# Mutating an antibody Fv against 7,8-dihydroneopterin aldolase

The target is 7,8-dihydroneopterin aldolase from a Lentisphaerota bacterium: MAERPLDRIRIRDWDLACLVGVYEEERRAPRTIRVDLTIHLTPADRHDDLARTVDYARLQQAIAEALAATAYRLIESVAERIAAVVLNDTRVAAVTVCVGKPGALPGARTVEVEITRSRENGLT

Starting Fv, with heavy (HC) and light (LC) chains each numbered sequentially: VH: EVQLVQSGAEVKKPGESLRISCKGSGYDFTSDYISWVRQMPGKGLEWMGRIYLYRLRTNYSPSFQGHVTLSADKSISTAYLQWSSLKASDTAIYYCARGSEENAFLFESWGQGTLVTVSS VL: DIQMTQSPSSLSASVGDRVTITCRASQSISILLNWYQQKPGKAPKLLIYAASYLESGVPSRFSGRLSGTDFTLTISSLQPEDFATYYCQQFLTNPVTFGQGTKVEIK

Predicted structure:
């Protein structure tokens, strides 16, 4: 267990195009999802060096490309894919992903799923 | 029916400020995305940025970051594009374009355009 | 930034001709591309979204296709009202970027 909170990078209110839904129309035409990320970094001395921390601009591009590669049924699955992409970077100890699908439920503004995934070996 | 009506043509001098408007009607405007698109004389389309009206959150193209400001007044269904100091190179037609909350990147409806002329 | 390169820059064709316009993305963008038509003095109009889906009210002579990073807009039988400039637009990543345009002129 870490003795102090890990350093965090937060990406908020990120709009992405994604093929998501159970209906055929939803699976053929992309729609907007909203993504929030909280990225917990492994402990490190970064020396003001981009190579020693998460390049969040490259990470955003990687997530966009990964989501564009396929269609999803559930926003839970979209969240899992995003978490997996983020955790490919060994400098990431854990990530919290929130995915929103605006207009998905009549009478509600949005439906959101939030997951937290960690690198078990990255926590001490 | 969704309509976007932009403010009229402007003639300005370099260094002057300007705010142009884009008023929406015929739909619930408050959850839309409004993008601004520049078209210089004889040139193509350039995305400048967008504002998400529900949260008033802006995203700018790097080419326009720091040069223009996007804003909105939801109570009157109006989005704004503003310069604090115009340059001659800002001479162009400026369009607003609507994307829905579900399809922010599809510009389904466009305003008629606002011609801005900046000359000394 | 994702660069969109259109070809040709302009073309002349007769009414009834088949016209093809190509847009190439600088990287894979999946189906995340729209096509717009802009007539002189008018605002752009959405024609095709997500590479191949016709917007409501767009004539069926318009179609879109994707092969790899090459996107094609086809007008199967050119009509006089199709004289315009056509733009592609990617929406995989910010900034949203347009191709430089293809001007279609009637002979």
């Amino acid at each position: 267990m870490a003795e102090r909170p890990l350093d965090r990078i937060r990406i908020r209110d990120w709009d992405l195009a994604c093929l998501v839904g159970v209906y055929e129309e939803e699976r053929r035409a992309p729609r907007t999802i909203r993504v929030d990320l909280t990225i917990h970094l492994t402990p490190a001395d970064r020396h003001d060096d981009l190579a020693r921390t998460v390049d969040y601009a490259r990470l955003q591009q990687a997530i966009a490309e990964a989501l564009a590669a396929t269609a999803y049924r559930l926003i839970e699955s979209v969240a899992e894919r995003i978490a997996a992409v983020v955790l490919n970077d060994t400098r990431v100890a854990a990530v919290t992903v929130c995915v929103g699908k605006p207009g998905a439920l009549p009478g509600a503004r949005t439906v959101e799923v939030e997951i937290t995934r960690s690198r078990e070996n990255g926590l001490t | 029916e969704v309509q976007l009506v932009q403010s009229g043509a402007e003639v300005k001098k370099p260094g002057e400020s300007l705010r142009i408007s884009c008023k929406g009607s015929g739909y619930d405007f408050t959850s839309d995305y409004i993008s601004w698109v520049r078209q210089m004389p004889g040139k193509g389309l350039e995305w400048m940025g967008r504002i998400y009206l529900y949260r008033l959150r802006t995203n700018y193209s790097p080419s326009f970051q720091g040069h223009v400001t996007l804003s909105a007044d939801k109570s009157i269904s109006t989005a704004y594009l503003q310069w604090s100091s115009l340059k001659a190179s800002d001479t162009a037609i400026y369009y607003c374009a609507r994307g829905s909350e579900e399809n922010a990147f599809l510009f389904e409806s466009w305003g008629q355009g606002t011609l801005v002329t900046v000359s000394s | 930034d994702i660069q969109m390169t259109q070809s040709p820059s302009s073309l002349s064709a007769s009414v009834g001709d088949r016209v093809t316009i190509t847009c190439r993305a600088s990287q894979s963008i999946s189906i995340l591309l729209n096509w717009y038509q802009q007539k002189p003095g008018k605002a752009p109009k959405l024609l095709i979204y997500a590479a191949s889906y016709l917007e409501s009210g767009v004539p069926s002579r318009f179609s879109g296709r994707l092969s790899g990073t090459d996107f094609t807009l086809t007008i199967s039988s050119l009509q006089p009202e199709d004289f315009a400039t056509y733009y592609c637009q990617q929406f995989l990543t910010n900034p949203v970027t347009f191709g430089q345009g293809t001007k279609v002129e009637i002979k």

All structures and binding outcomes here are computer predictions, not measurements.

## Mutant 1

HC glutamate 101 to tryptophan and alanine 104 to glycine came with LC leucine 92 to serine, all in the CDR3 loops. Glu101 had salt-bridged target Arg109, Ala104 had hydrogen-bonded through its backbone to target Thr32, and Leu92 had lain against target Ala64 and Glu65.

The predicted binding verdict was much worse. No reliable pose emerged, so the cause could not be traced.

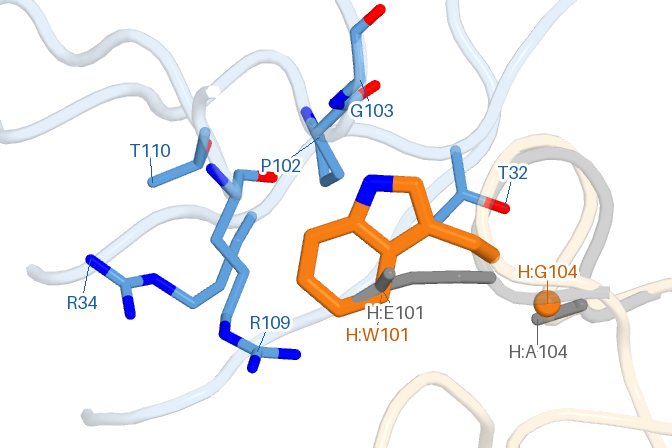
HC Glu101 to tryptophan and Ala104 to glycine near target Thr32, Pro102 and Arg109, with old side chains gray, new ones orange and target residues blue. Throughout, dashed lines are the polar contacts of just the one model drawn; the text goes by what most predictions agree on, which may be fewer bonds.

## Mutant 2

The HC mutations were tyrosine 33 to histidine, glutamate 102 to glutamine and phenylalanine 105 to lysine. Tyr33 had hydrogen-bonded to target Asp15 and Arg34, Glu102 had paired backbones with target Thr32, and Phe105 had covered target Asp15, Leu16 and Ala17.

According to the prediction, this Fv held the target far less well. The pose shifted, His33 and Gln102 only grazed the surface, and Lys105 found no stable partner. Losing large aromatic side chains over that target strand was a plausible cause.

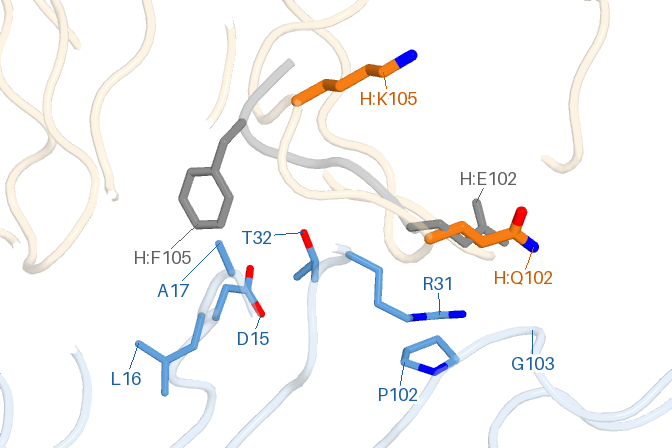
HC Glu102 to glutamine and Phe105 to lysine, with target Asp15, Leu16, Ala17 and Thr32.

## Mutant 3

HC arginine 57 to lysine (CDR-H2) accompanied HC glutamate 101 to tyrosine. Arg57 had salt-bridged target Asp13 and Asp15, and Glu101 had touched target Pro102 as well as Arg109.

Predicted recognition of the target was poorer. Lys57 kept a hydrogen bond to the target's Asp13 backbone and Tyr101 rested on target Pro102 and Gly103, but neither formed salt bridges. A bulky ring may have suited this loop poorly, though the mutations were not separated.

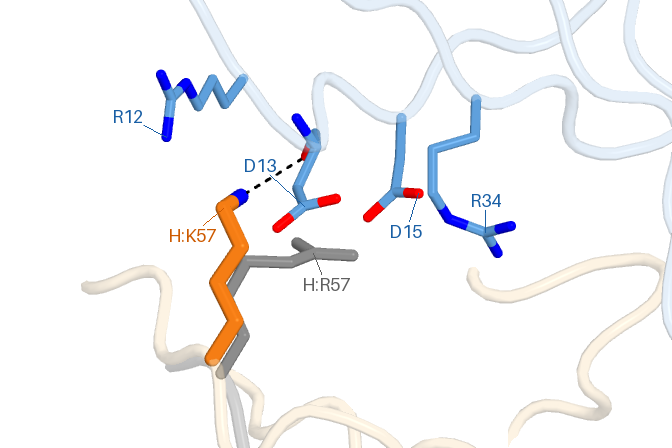
HC Arg57 to lysine, with target Asp13, Asp15 and Arg34.

## Mutant 4

HC arginine 50 to serine and arginine 55 to proline joined LC glutamine 27 to leucine. Arg50 had brushed target Asp15, Arg55 had salt-bridged target Asp13, and Gln27 had hydrogen-bonded to target Gln61 and Glu65.

The modelled interaction suffered badly, leaving no trustworthy pose. Stripping positive charge from beside the target's aspartates may have hurt, and proline could also have distorted CDR-H2.

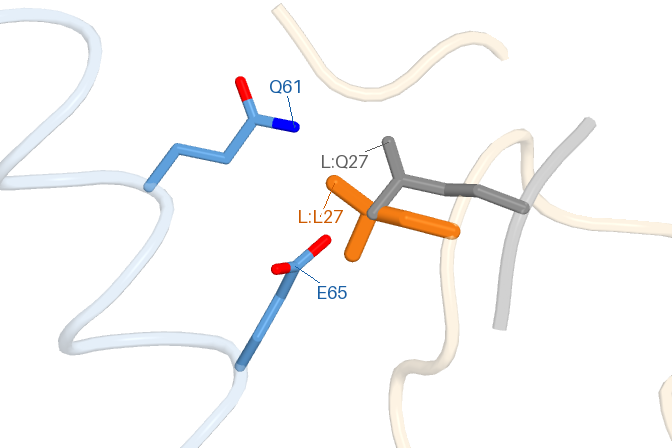
LC Gln27 to leucine, with target Gln61 and Glu65.

## Mutant 5

HC tyrosine 33 to valine was combined with LC leucine 92 to arginine and threonine 93 to isoleucine. Tyr33 had engaged target Asp15 and Arg34, Leu92 had sat on the helix carrying target Ala64, and Thr93 had just reached that alanine.

In simulations, the mutant bound far less favorably than the baseline. Val33 and Ile93 made no lasting contact, and Arg92 skimmed the helix. HC Tyr52 moved from target Arg34 to Asp15. Valine probably lacked the reach and hydroxyl needed at 33, while arginine may have been a poor partner for alanine.

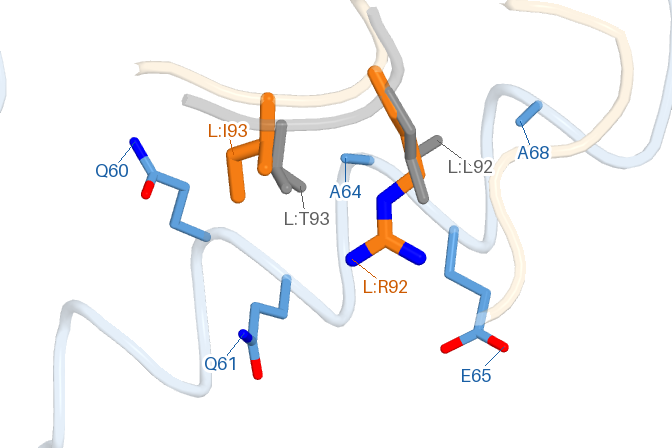
LC Leu92 to arginine and Thr93 to isoleucine, with target Gln61, Ala64 and Glu65.

## Mutant 6

HC arginine 57 to histidine was paired with HC glutamate 101 to tryptophan. The old residues had salt-bridged the target's aspartates and its Arg109, respectively.

Predicted binding worsened sharply. His57 hydrogen-bonded to target Asp13 and Trp101 lay on target Pro102, without the salt bridges. An aromatic at 101 again accompanied a loss, suggesting that bulk there was unwelcome.

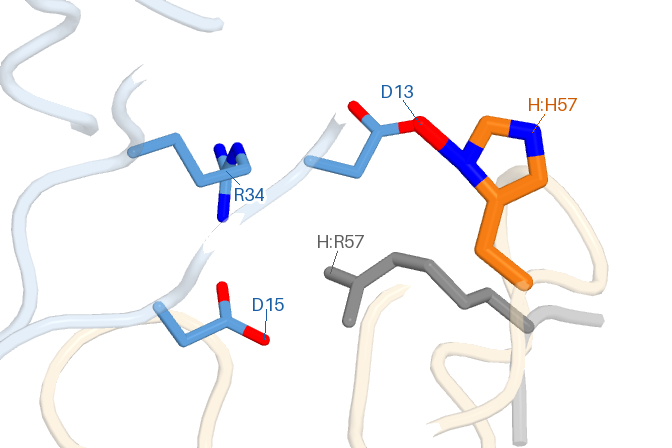
HC Arg57 to histidine, with target Asp13, Asp15 and Arg34.

## Mutant 7

This mutant carried HC glutamate 102 to threonine and LC threonine 93 to leucine. Glu102 had bonded to target Thr32 through its backbone, and Thr93 had scarcely met target Ala64.

The prediction had this Fv holding the target better, and it became the baseline. Thr102 kept the backbone pairing and added contact with target Arg31, while Leu93 settled against target Gln61 and Ala64. Threonine favors extended backbones and leucine reaches farther than the residue it replaced, so either could have helped.

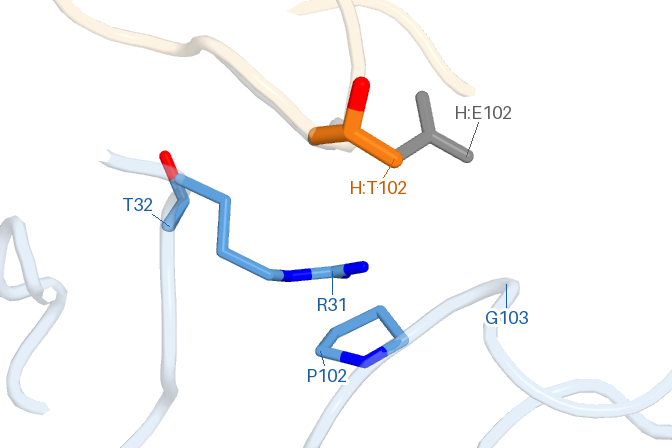
HC Glu102 to threonine, with target Arg31, Thr32, Pro102 and Gly103.

## Mutant 8

HC glycine 99 to serine came with LC serine 30 to glycine. Gly99 had no regular target contact, while Ser30, in CDR-L1, had touched target Ala68 and hydrogen-bonded to its backbone.

Predicted recognition stayed about level, and the baseline was kept. Ser99 remained out of contact, Gly30 lost the hydrogen bond, and HC Arg50 gained a salt bridge to target Asp15. The serine's bond seemed dispensable, unless that gain offset it.

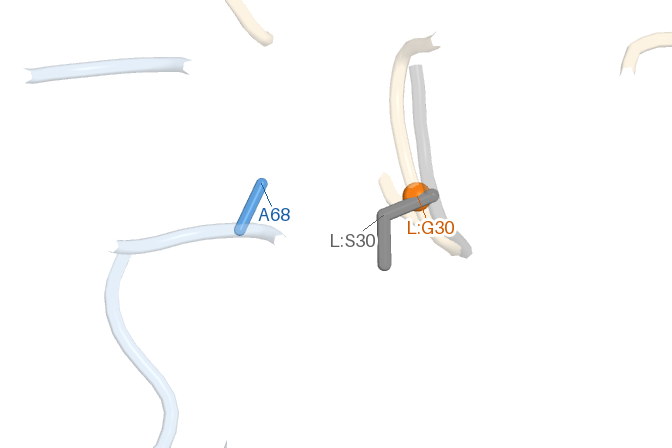
LC Ser30 to glycine, with target Ala68.

## Mutant 9

The mutations were HC alanine 104 to threonine and LC tyrosine 53 to lysine. Ala104 had made a backbone hydrogen bond to target Thr32, and Tyr53, in CDR-L2, had leaned on target Arg28.

The computed interaction was essentially unaffected, so neither was kept. Thr104 added a side-chain hydrogen bond to target Thr32, and Lys53 still lay against target Arg28. HC Arg50 again bridged to target Asp15, but HC Phe105 lost target Leu16. Gains and losses may have cancelled.

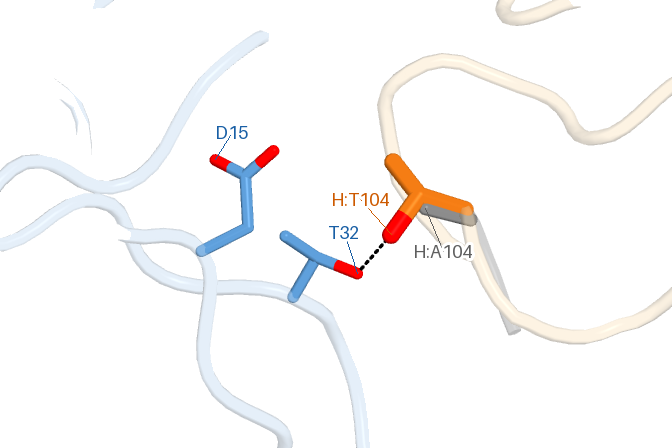
HC Ala104 to threonine, with target Asp15 and Thr32.

## Mutant 10

HC arginine 50 to aspartate and tyrosine 54 to histidine accompanied LC leucine 93 to glutamate. Arg50 had sat at the edge of target Asp15, Tyr54 against target Arg109, and Leu93 against target Gln61 and Ala64.

The simulated complex was much less favorable than the baseline, with no dependable pose. Charge repulsion was a reasonable suspect, since the new acids would have been near target Asp15 and the helix bearing target Glu65.

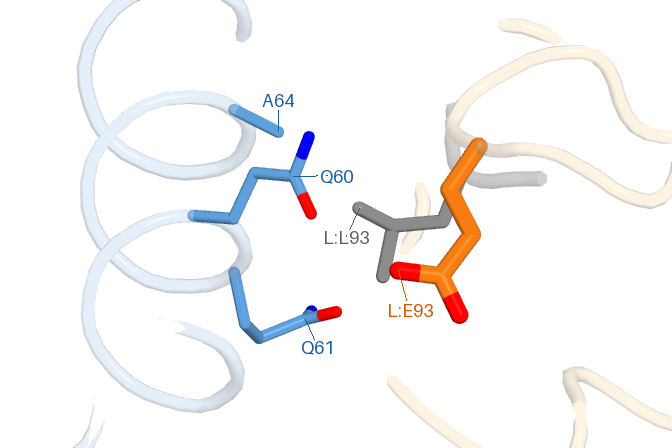
LC Leu93 to glutamate, with target Gln60, Gln61 and Ala64.

## Mutant 11

HC tyrosine 33 to valine and arginine 50 to histidine joined LC serine 30 to leucine. Tyr33 had hydrogen-bonded to target Asp15, Arg50 had lightly touched it, and Ser30 had bonded to target Ala68.

Predicted binding fell steeply, and the model settled on no convincing pose. Removing both partners of target Asp15 was a likely problem, although leucine might also have crowded target Ala68.

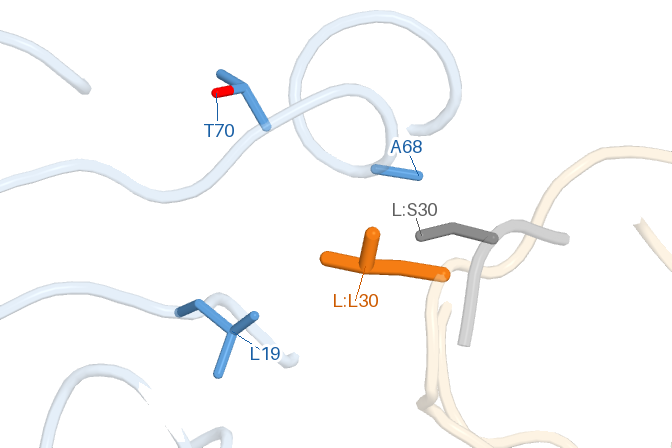
LC Ser30 to leucine, with target Leu19, Ala68 and Thr70.

## Mutant 12

HC aspartate 32 to serine (CDR-H1) and leucine 106 to asparagine (CDR-H3) came with LC valine 96 to tyrosine (CDR-L3). None of the old residues had consistently touched the target.

By the prediction, this Fv held the target better, and it became the baseline. Ser32 and Asn106 stayed out of contact, and Tyr96 just reached target Asp15. HC Tyr52 lost its hydrogen bond to target Arg109. HC Arg50 salt-bridged target Asp15, but it had done so in mutants 8 and 9 without benefit. The contacts therefore did not explain the gain, which may have come from better-supported loops.

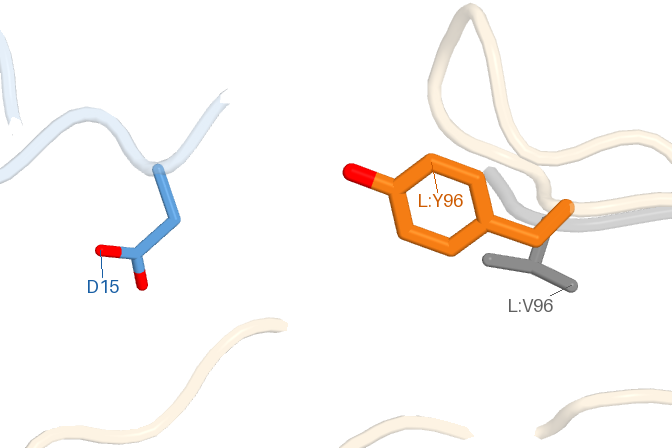
LC Val96 to tyrosine, with target Asp15.

## Mutant 13

HC arginine 55 to lysine was paired with HC asparagine 103 to serine. Arg55 had salt-bridged target Asp13, and Asn103 had skirted target Pro30, Arg31 and Thr32.

Recognition remained intact in the model, and the baseline stood. Lys55 preserved the salt bridge, while Ser103 only brushed target Thr32. Either positive side chain apparently served at 55.

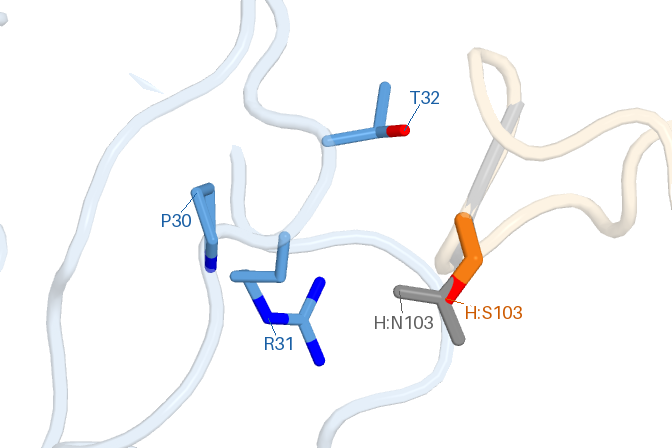
HC Asn103 to serine, with target Pro30, Arg31 and Thr32.

## Mutant 14

The HC mutations were arginine 57 to asparagine, glutamate 101 to glutamine and asparagine 103 to tryptophan. Arg57 had salt-bridged target Asp15, Glu101 had salt-bridged target Arg109, and Asn103 had made only glancing contacts.

The predicted interaction hardly changed, so none was kept. Both salt bridges disappeared, but Asn57 still touched target Asp13 and Gln101 made a backbone hydrogen bond to target Thr32. Trp103 spread over target Glu25, Ala29, Pro30 and Arg31, while LC Ala50 lost target Pro30. The salt bridges evidently were not essential here, perhaps because the tryptophan compensated.

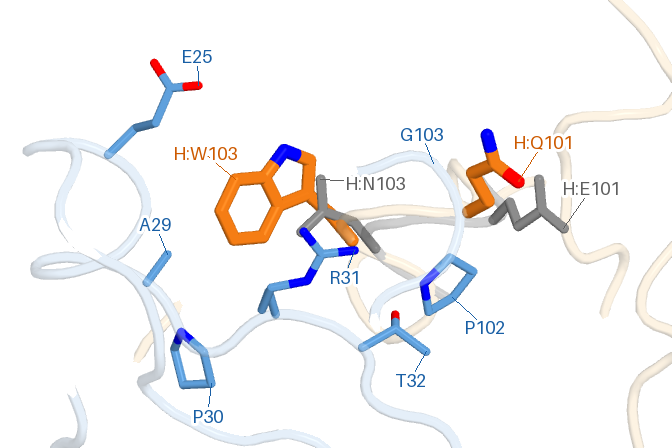
HC Asn103 to tryptophan and Glu101 to glutamine, with target Glu25, Pro30, Arg31, Thr32 and Pro102.

## What the target wants

The best design was mutant 12, carrying HC Ser32, Thr102 and Asn106 with LC Leu93 and Tyr96. It was predicted to bind better than the starting Fv, with a confidently modelled interface.

Final sequence: VH: EVQLVQSGAEVKKPGESLRISCKGSGYDFTSSYISWVRQMPGKGLEWMGRIYLYRLRTNYSPSFQGHVTLSADKSISTAYLQWSSLKASDTAIYYCARGSETNAFNFESWGQGTLVTVSS VL: DIQMTQSPSSLSASVGDRVTITCRASQSISILLNWYQQKPGKAPKLLIYAASYLESGVPSRFSGRLSGTDFTLTISSLQPEDFATYYCQQFLLNPYTFGQGTKVEIK

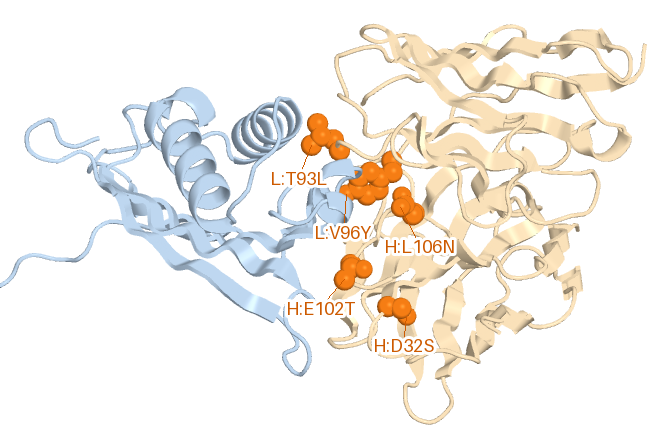
The final complex, with the target pale blue, the binder pale orange and side chains that differ from the start as orange spheres.

Because mutations always came in groups, preferences at single positions remained inferences. Around target Asp15, the predictions favored HC Tyr33 for hydrogen bonding, HC Arg50 for charge and HC Phe105 for covering the strand. Every mutant that replaced one of these fared far worse. Target Asp13 suited arginine or lysine at HC 55.

The predictions also favored backbone bonding to target Thr32, with threonine at HC 102 and alanine or threonine at HC 104. Leucines at LC 92 and 93 suited the helix around target Ala64. LC Leu32 and Phe91, never varied, supplied nonpolar cover for target Ala17 and Pro30.

HC 103 tolerated small and large side chains, and asparagine at HC 57 with glutamine at HC 101 was acceptable alongside HC Trp103. The predictions argued against aromatics at HC 101, proline at HC 55, an acid at HC 50, and polar or charged replacements for the leucines at LC 92 and 93.